Nanobody variants against a fungal Rav1 domain protein

The target is the RAVE complex protein Rav1 C-terminal domain-containing protein from Fungi incertae sedis.

Target sequence: MERKSIRDQLIQSIGFCPKDAIGWLYAARGFYKLKQFHMVIECVAPALRNERTKREGQHLLAFSLLNTSQPEAAAGAFFKSIGYGNDTDWQPLVELLMDNPKLKLT

Starting nanobody, numbered sequentially along the chain: QWQLVESGGGLVQAGGSLRLSCTASGFTSSNPVMAWYRQTAGNEREWVAFIMPNGNTSYAKSVKGRFTISRDNAKNTVYLQMNSLKPEDTAVYYCATLEANIGRLSAEHYWGQGTPVTVSS

Backbone model:
Amino acid sequence: MERKSIRDQLIQSIGFCPKDAIGWLYAARGFYKLKQFHMVIECVAPALRNERTKREGQHLLAFSLLNTSQPEAAAGAFFKSIGYGNDTDWQPLVELLMDNPKLKLT
Amino acid sequence: QWQLVESGGGLVQAGGSLRLSCTASGFTSSNPVMAWYRQTAGNEREWVAFIMPNGNTSYAKSVKGRFTISRDNAKNTVYLQMNSLKPEDTAVYYCATLEANIGRLSAEHYWGQGTPVTVSS
């Protein structure tokens, strides 16, 4: 029994597969609102490759990694999010680093 | 390189107050995050409070409303005012600074030596 593709999972969940970065961002946004954070992580990559969508996409990715117990990946994603201009993401980054003082980011 | 020196710890009765101080030295162009942690025997250090360069503060739930972090940038000193102390607050209190560099995707904690606080019933 083969694992479902991300396309199949999206069709099963929302009835279509997005075709562009804006569509993928909307799918990621929807899954985030539903607290389906693993689905956000699975579908956000196309939004990260487009200048119009990467800022919000990176923000959604960072919080979804945090909410799926991936603190190292979340910290890296928060650094990138701040670099894209999400200045309010400093607060959650600091909280994450304070909770994980042994975490190495190099 | 940061050097952090805590002071103000000691023995106090439950319900009492203490004020901890942490003086930072070392030359840097940044105004880093400053924090207080505490550690009880057999446990990992836990954060108690932090203050960001922009003045925003955050507190652990167990101390919110009782503890206040503040900073005097002219003296390179951070304070922890501890009111309504409980025996559960007994710990070694550590000053820390967090230096994060966006361009390098890096972060590093610098620690003081710790100052013991004992709250007796």

Nothing here is measured; every structure and outcome is a prediction.

The starting nanobody serves as the reference, and with L105F its predicted binding deteriorates sharply. In CDR3, L105 rests against the target's F79. Phenylalanine keeps the position hydrophobic but is larger and more rigid. The mutant cannot be placed reliably on the target, so no contacts explain the loss, and the change is dropped.

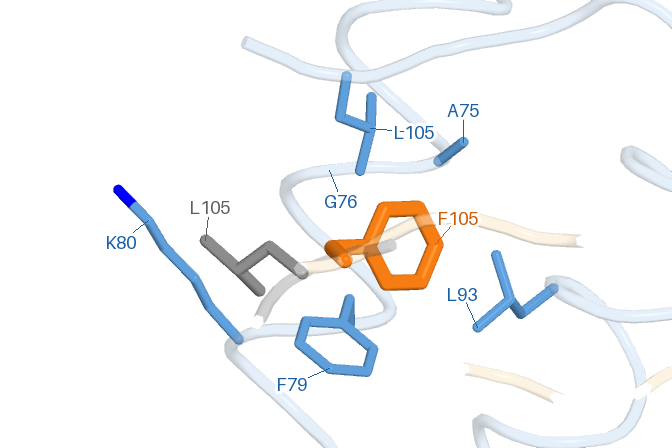
L105F near target G76, F79 and K80, with the old side chain gray, the new one orange and target residues blue. Dashes in these pictures mark polar contacts in a single prediction; the text counts only contacts that most of the models share.

As a variant of the reference, N101F is predicted to be a far weaker binder. This CDR3 asparagine only grazes target F79, and the mutant has no dependable bound structure. A large hydrophobic ring here may find little to bury itself against. N101 stays.

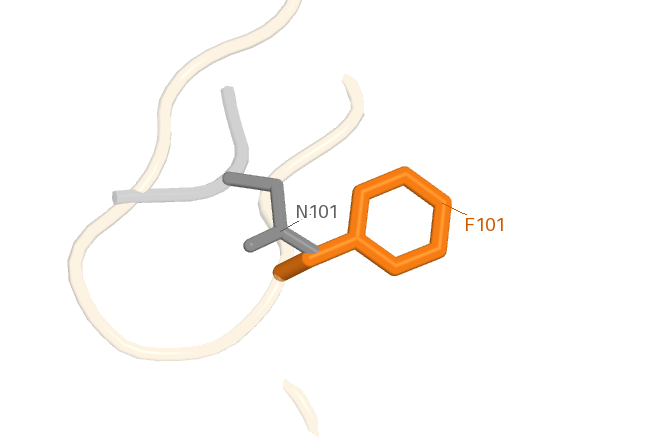
N101F, with no target residue close enough to be drawn.

The next change modeled is S106D, which appears to impair binding severely. S106, in CDR3, lightly brushes the target's F79 and L105. Where the aspartate would sit is uncertain, but a charge beside these nonpolar side chains could be costly, since charged groups resist giving up water. Serine is kept.

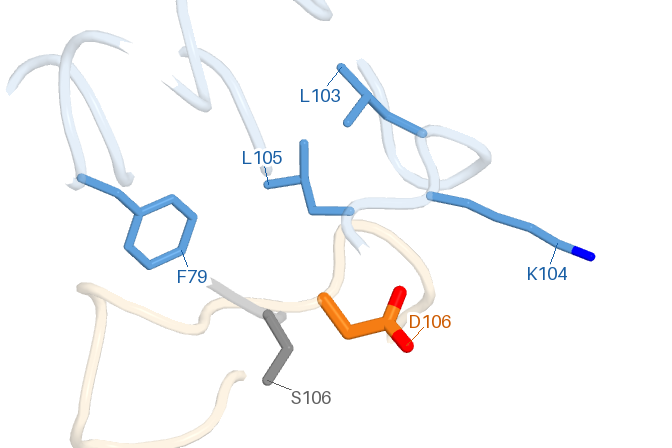
S106D laid onto the reference pose, with target F79, L103, K104 and L105.

Taken on its own, L105I is predicted to disfavor binding strongly. The binder's leucine lies against target F79, whereas its isomer yields no trustworthy complex. Isoleucine branches closer to the backbone, so shape may matter here as well as hydrophobicity. The reference stands.

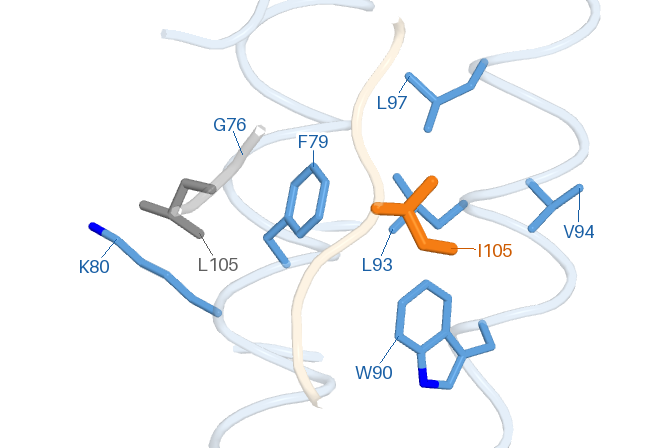
L105I laid onto the reference pose, with target residues including G76, F79 and K80.

Predicted binding deteriorates greatly after V33Y. In CDR1, V33 sits against V94 and M98, about a turn apart on a target helix. The mutant's placement is unresolved; plausibly, tyrosine is too long for a space that valine fits. Valine remains.

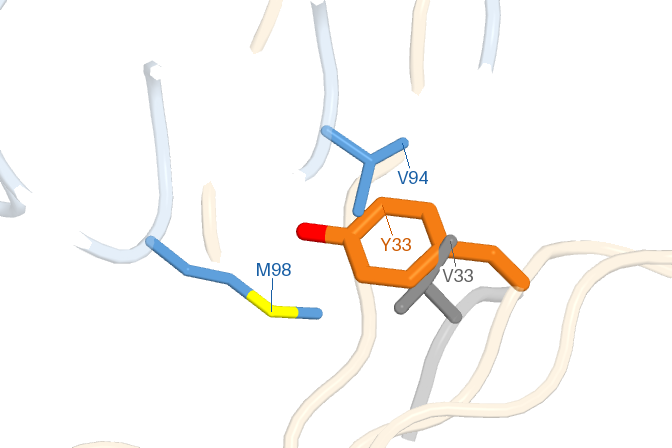
V33Y beside target V94 and M98.

The H109S mutant is expected to be a much weaker binder than the reference. The ring of H109, in CDR3, leans on target L97 and P101. Serine probably cannot reach that far, though there is no reliable complex to confirm it. The change is discarded.

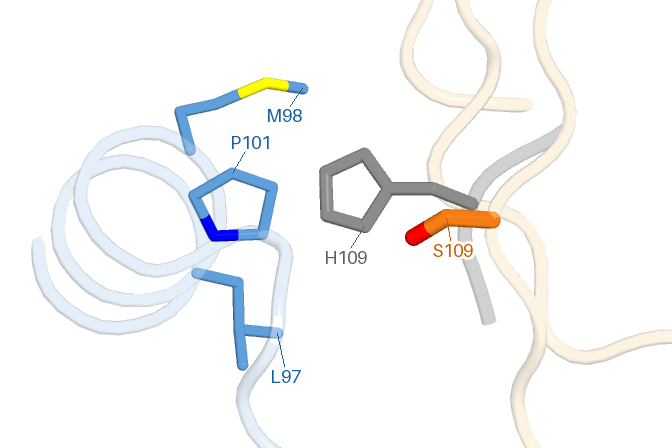
H109S laid onto the reference pose, with target L97, M98 and P101.

When A107L is modeled, it appears to impair binding. The methyl group of this CDR3 alanine already meets target L97, and with leucine the binding arrangement becomes uncertain. The extra carbons may crowd a close contact, even though their chemistry matches the surface. Alanine is retained.

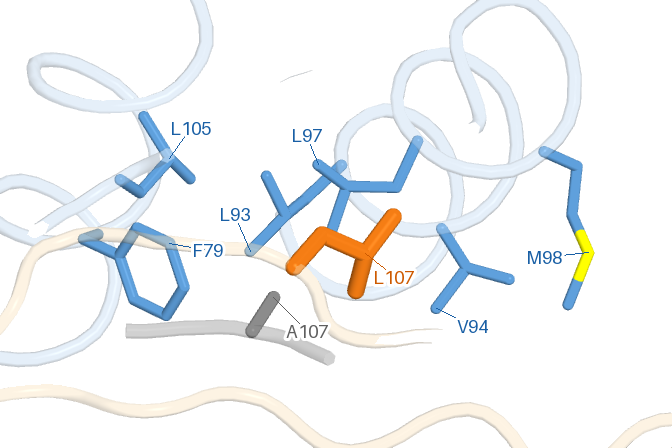
A107L laid onto the reference pose, with target residues including F79, L93 and L97.

By itself, F50T appears to disfavor binding heavily in the prediction. F50, in CDR2, spreads across target Q91, V94, E95 and M98. No convincing complex emerges with threonine, which is probably too small to cover that stretch of helix. F50 stays.

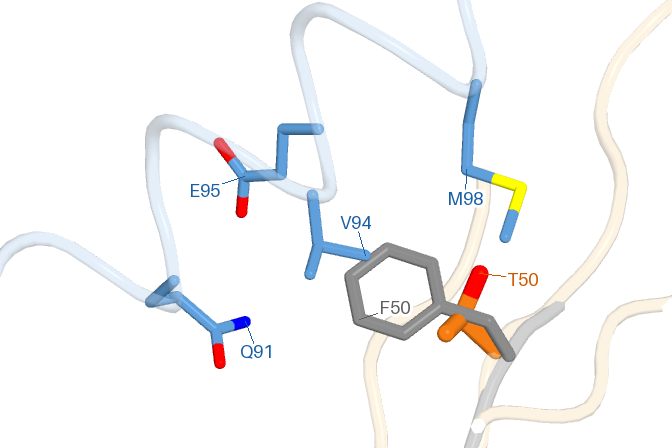
F50T laid onto the reference pose, with target Q91, V94, E95 and M98.

Computed binding deteriorates after I102F. In CDR3, I102 nestles among target F79, I82 and W90. An aromatic ring might seem a natural partner for this patch, but the mutant finds no well-defined position, suggesting that the more compact isoleucine fits better. The reference is unchanged.

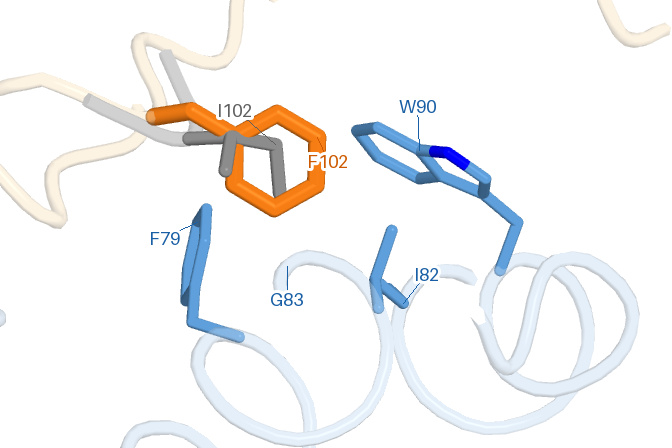
I102F beside target F79, I82, G83 and W90.

Compared with the reference, F50H is predicted to be a far weaker binder. Histidine preserves a ring where F50 covers target V94 and M98, yet it too leaves the complex unresolved. Both replacements tried here are smaller and more polar, which suggests a need for a broad nonpolar face. Phenylalanine is kept.

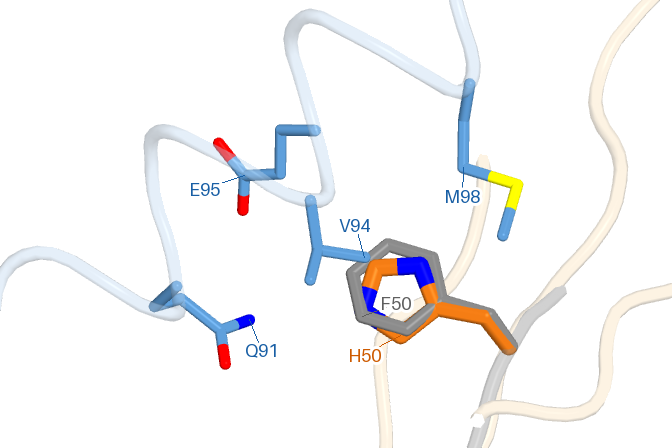
F50H laid onto the reference pose, with target Q91, V94, E95 and M98.

The model next takes M52P, which appears to impair binding badly. This CDR2 methionine lies against target W90 and V94, and the mutant has no credible placement. Proline lacks methionine's reach and restricts the backbone, so lost packing or a distorted loop could be responsible. M52 remains.

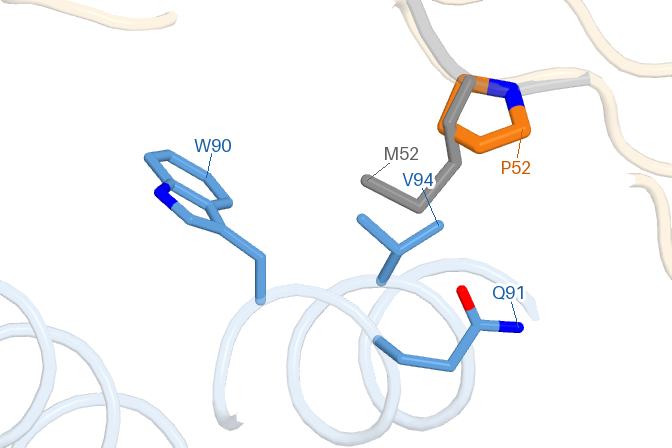
M52P laid onto the reference pose, with target W90, Q91 and V94.

Taken alone, S58Y is predicted to disfavor binding by a wide margin. S58, in CDR2, makes glancing contact with target Q91 and E95. Tyrosine's contacts cannot be assigned, but its ring may be too bulky for this polar edge. Serine stays.

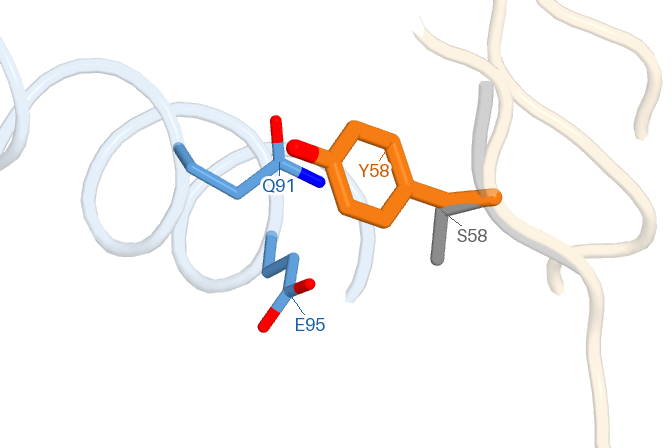
S58Y laid onto the reference pose, with target Q91 and E95.

Predicted binding deteriorates steeply after S106M. Methionine should suit the target's F79 and L105, which the serine just skims, but no reliable complex results. Since charged and hydrophobic replacements both lose, small size or serine's influence on loop shape may be what counts. The starting design is still the reference.

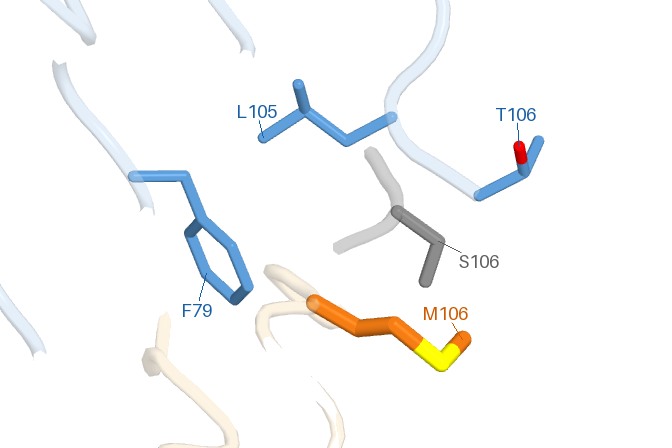
S106M beside target F79, L105 and T106.

As a variant of the reference, H109Y is predicted to be a stronger binder. Tyrosine keeps histidine's contacts with target L97 and P101 and adds a hydrogen bond to the backbone of L97. Elsewhere, binder L98 loses touch with target V94. Read alongside H109S, this suggests that the position rewards a ring for packing, more so when it carries a polar tip that reaches the target's main chain. This mutant becomes the reference.

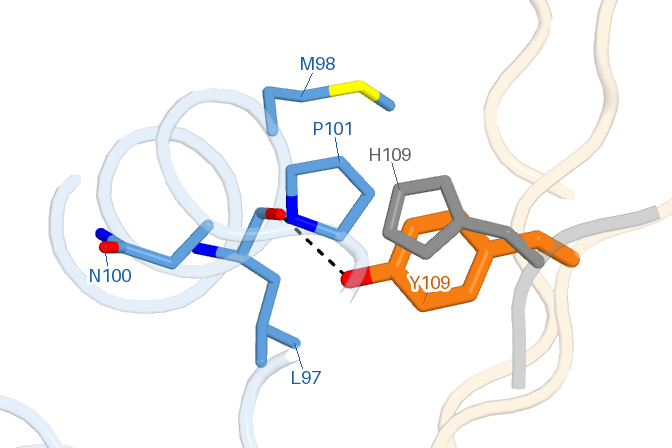
H109Y beside target L97, M98, N100 and P101.

What is modeled now is L105F with Y109 in place, and it appears to enhance binding. Where leucine meets target F79, phenylalanine also reaches K80, and the broader coverage may account for the gain. The same change is predicted to be very damaging in the starting design, which differs only at position 109. Perhaps Y109 steadies CDR3 enough to seat the ring, though the contacts do not establish this. A change's effect can depend on the sequence around it. F105 joins Y109 in the reference.

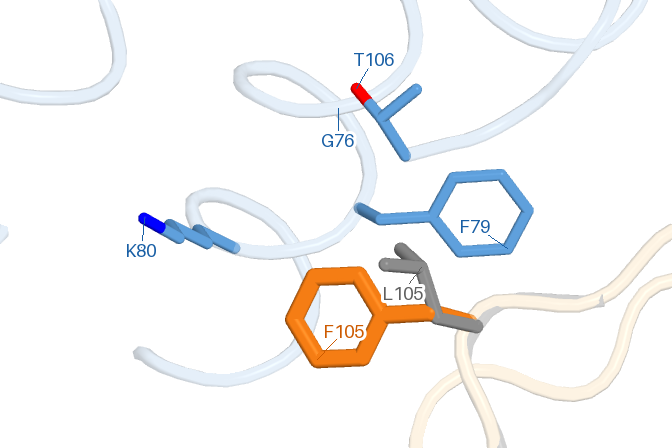
L105F beside target G76, F79, K80 and T106.

Taken on its own, adding A100I to this reference appears to favor binding in the model. In CDR3, A100 touches target F79 and W90; isoleucine keeps both and extends to L93 and L97, probably filling hydrophobic space that alanine leaves empty. Other contacts shift too: the binder's framework residue E44 gains a salt bridge with target K102, while binder F105 and A107 lose contact with target K80 and L97, respectively. The gain therefore cannot be assigned to local packing alone. The change is carried forward.

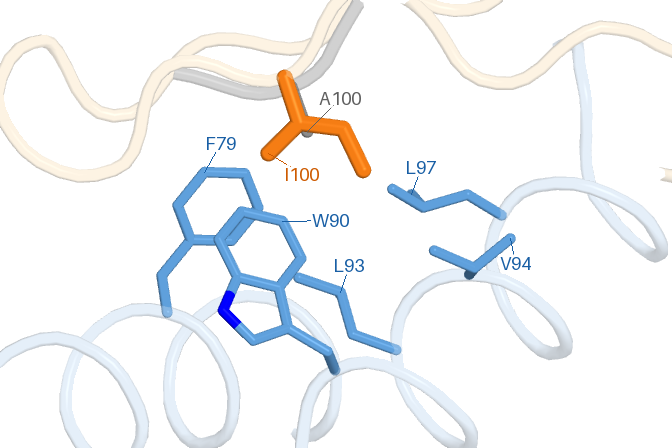
A100I beside target F79, W90, L93, V94 and L97.

The best design overall combines H109Y, L105F and A100I. It is predicted to bind far better than the start, and its interface is modeled with confidence.

Final sequence: QWQLVESGGGLVQAGGSLRLSCTASGFTSSNPVMAWYRQTAGNEREWVAFIMPNGNTSYAKSVKGRFTISRDNAKNTVYLQMNSLKPEDTAVYYCATLEINIGRFSAEYYWGQGTPVTVSS

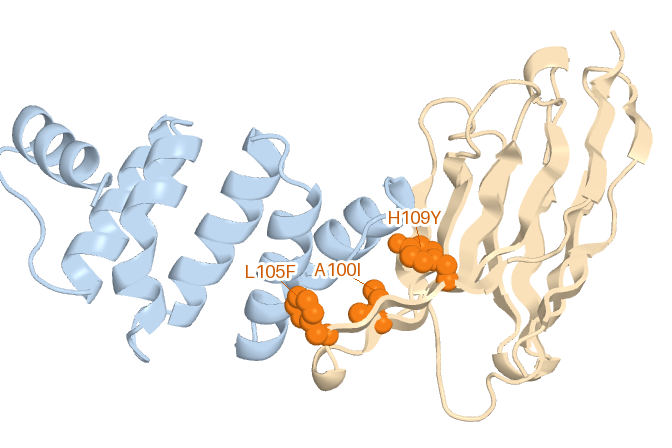
The whole final complex, with the target pale blue, the binder pale orange and the side chains that differ from the start as orange spheres.

The predictions favor a binder that covers the target's hydrophobic helical surface with closely fitted side chains. Around target F79 and W90, CDR3 does best with isoleucine at 100, which also reaches L93 and L97, isoleucine at 102 and, with Y109 present, phenylalanine at 105. In the final complex that ring meets the target's G76, F79 and L105. At binder position 109, tyrosine is preferred, combining packing against target L97 and P101 with a backbone hydrogen bond.

Around target V94 and M98, the models favor a compact valine at binder position 33, a nonpolar ring at 50 and a flexible methionine at 52. Binder A35, Y37, W47 and L98 also surround target M98, with Y37 hydrogen-bonding to its backbone and W47 to target D99, while binder E44 and W111 meet target K102 and P101. These supporting positions are not varied, so their preferences are unknown.

The predictions argue against added bulk at binder positions 33, 58, 101, 102, 106 and 107, negative charge at 106, smaller polar residues at 50 and 109, and proline at 52. Isoleucine at 105 is also disfavored in the starting design. Each warning rests on few substitutions in one background, but together they suggest that extra hydrophobic bulk helps only where the target has room for it.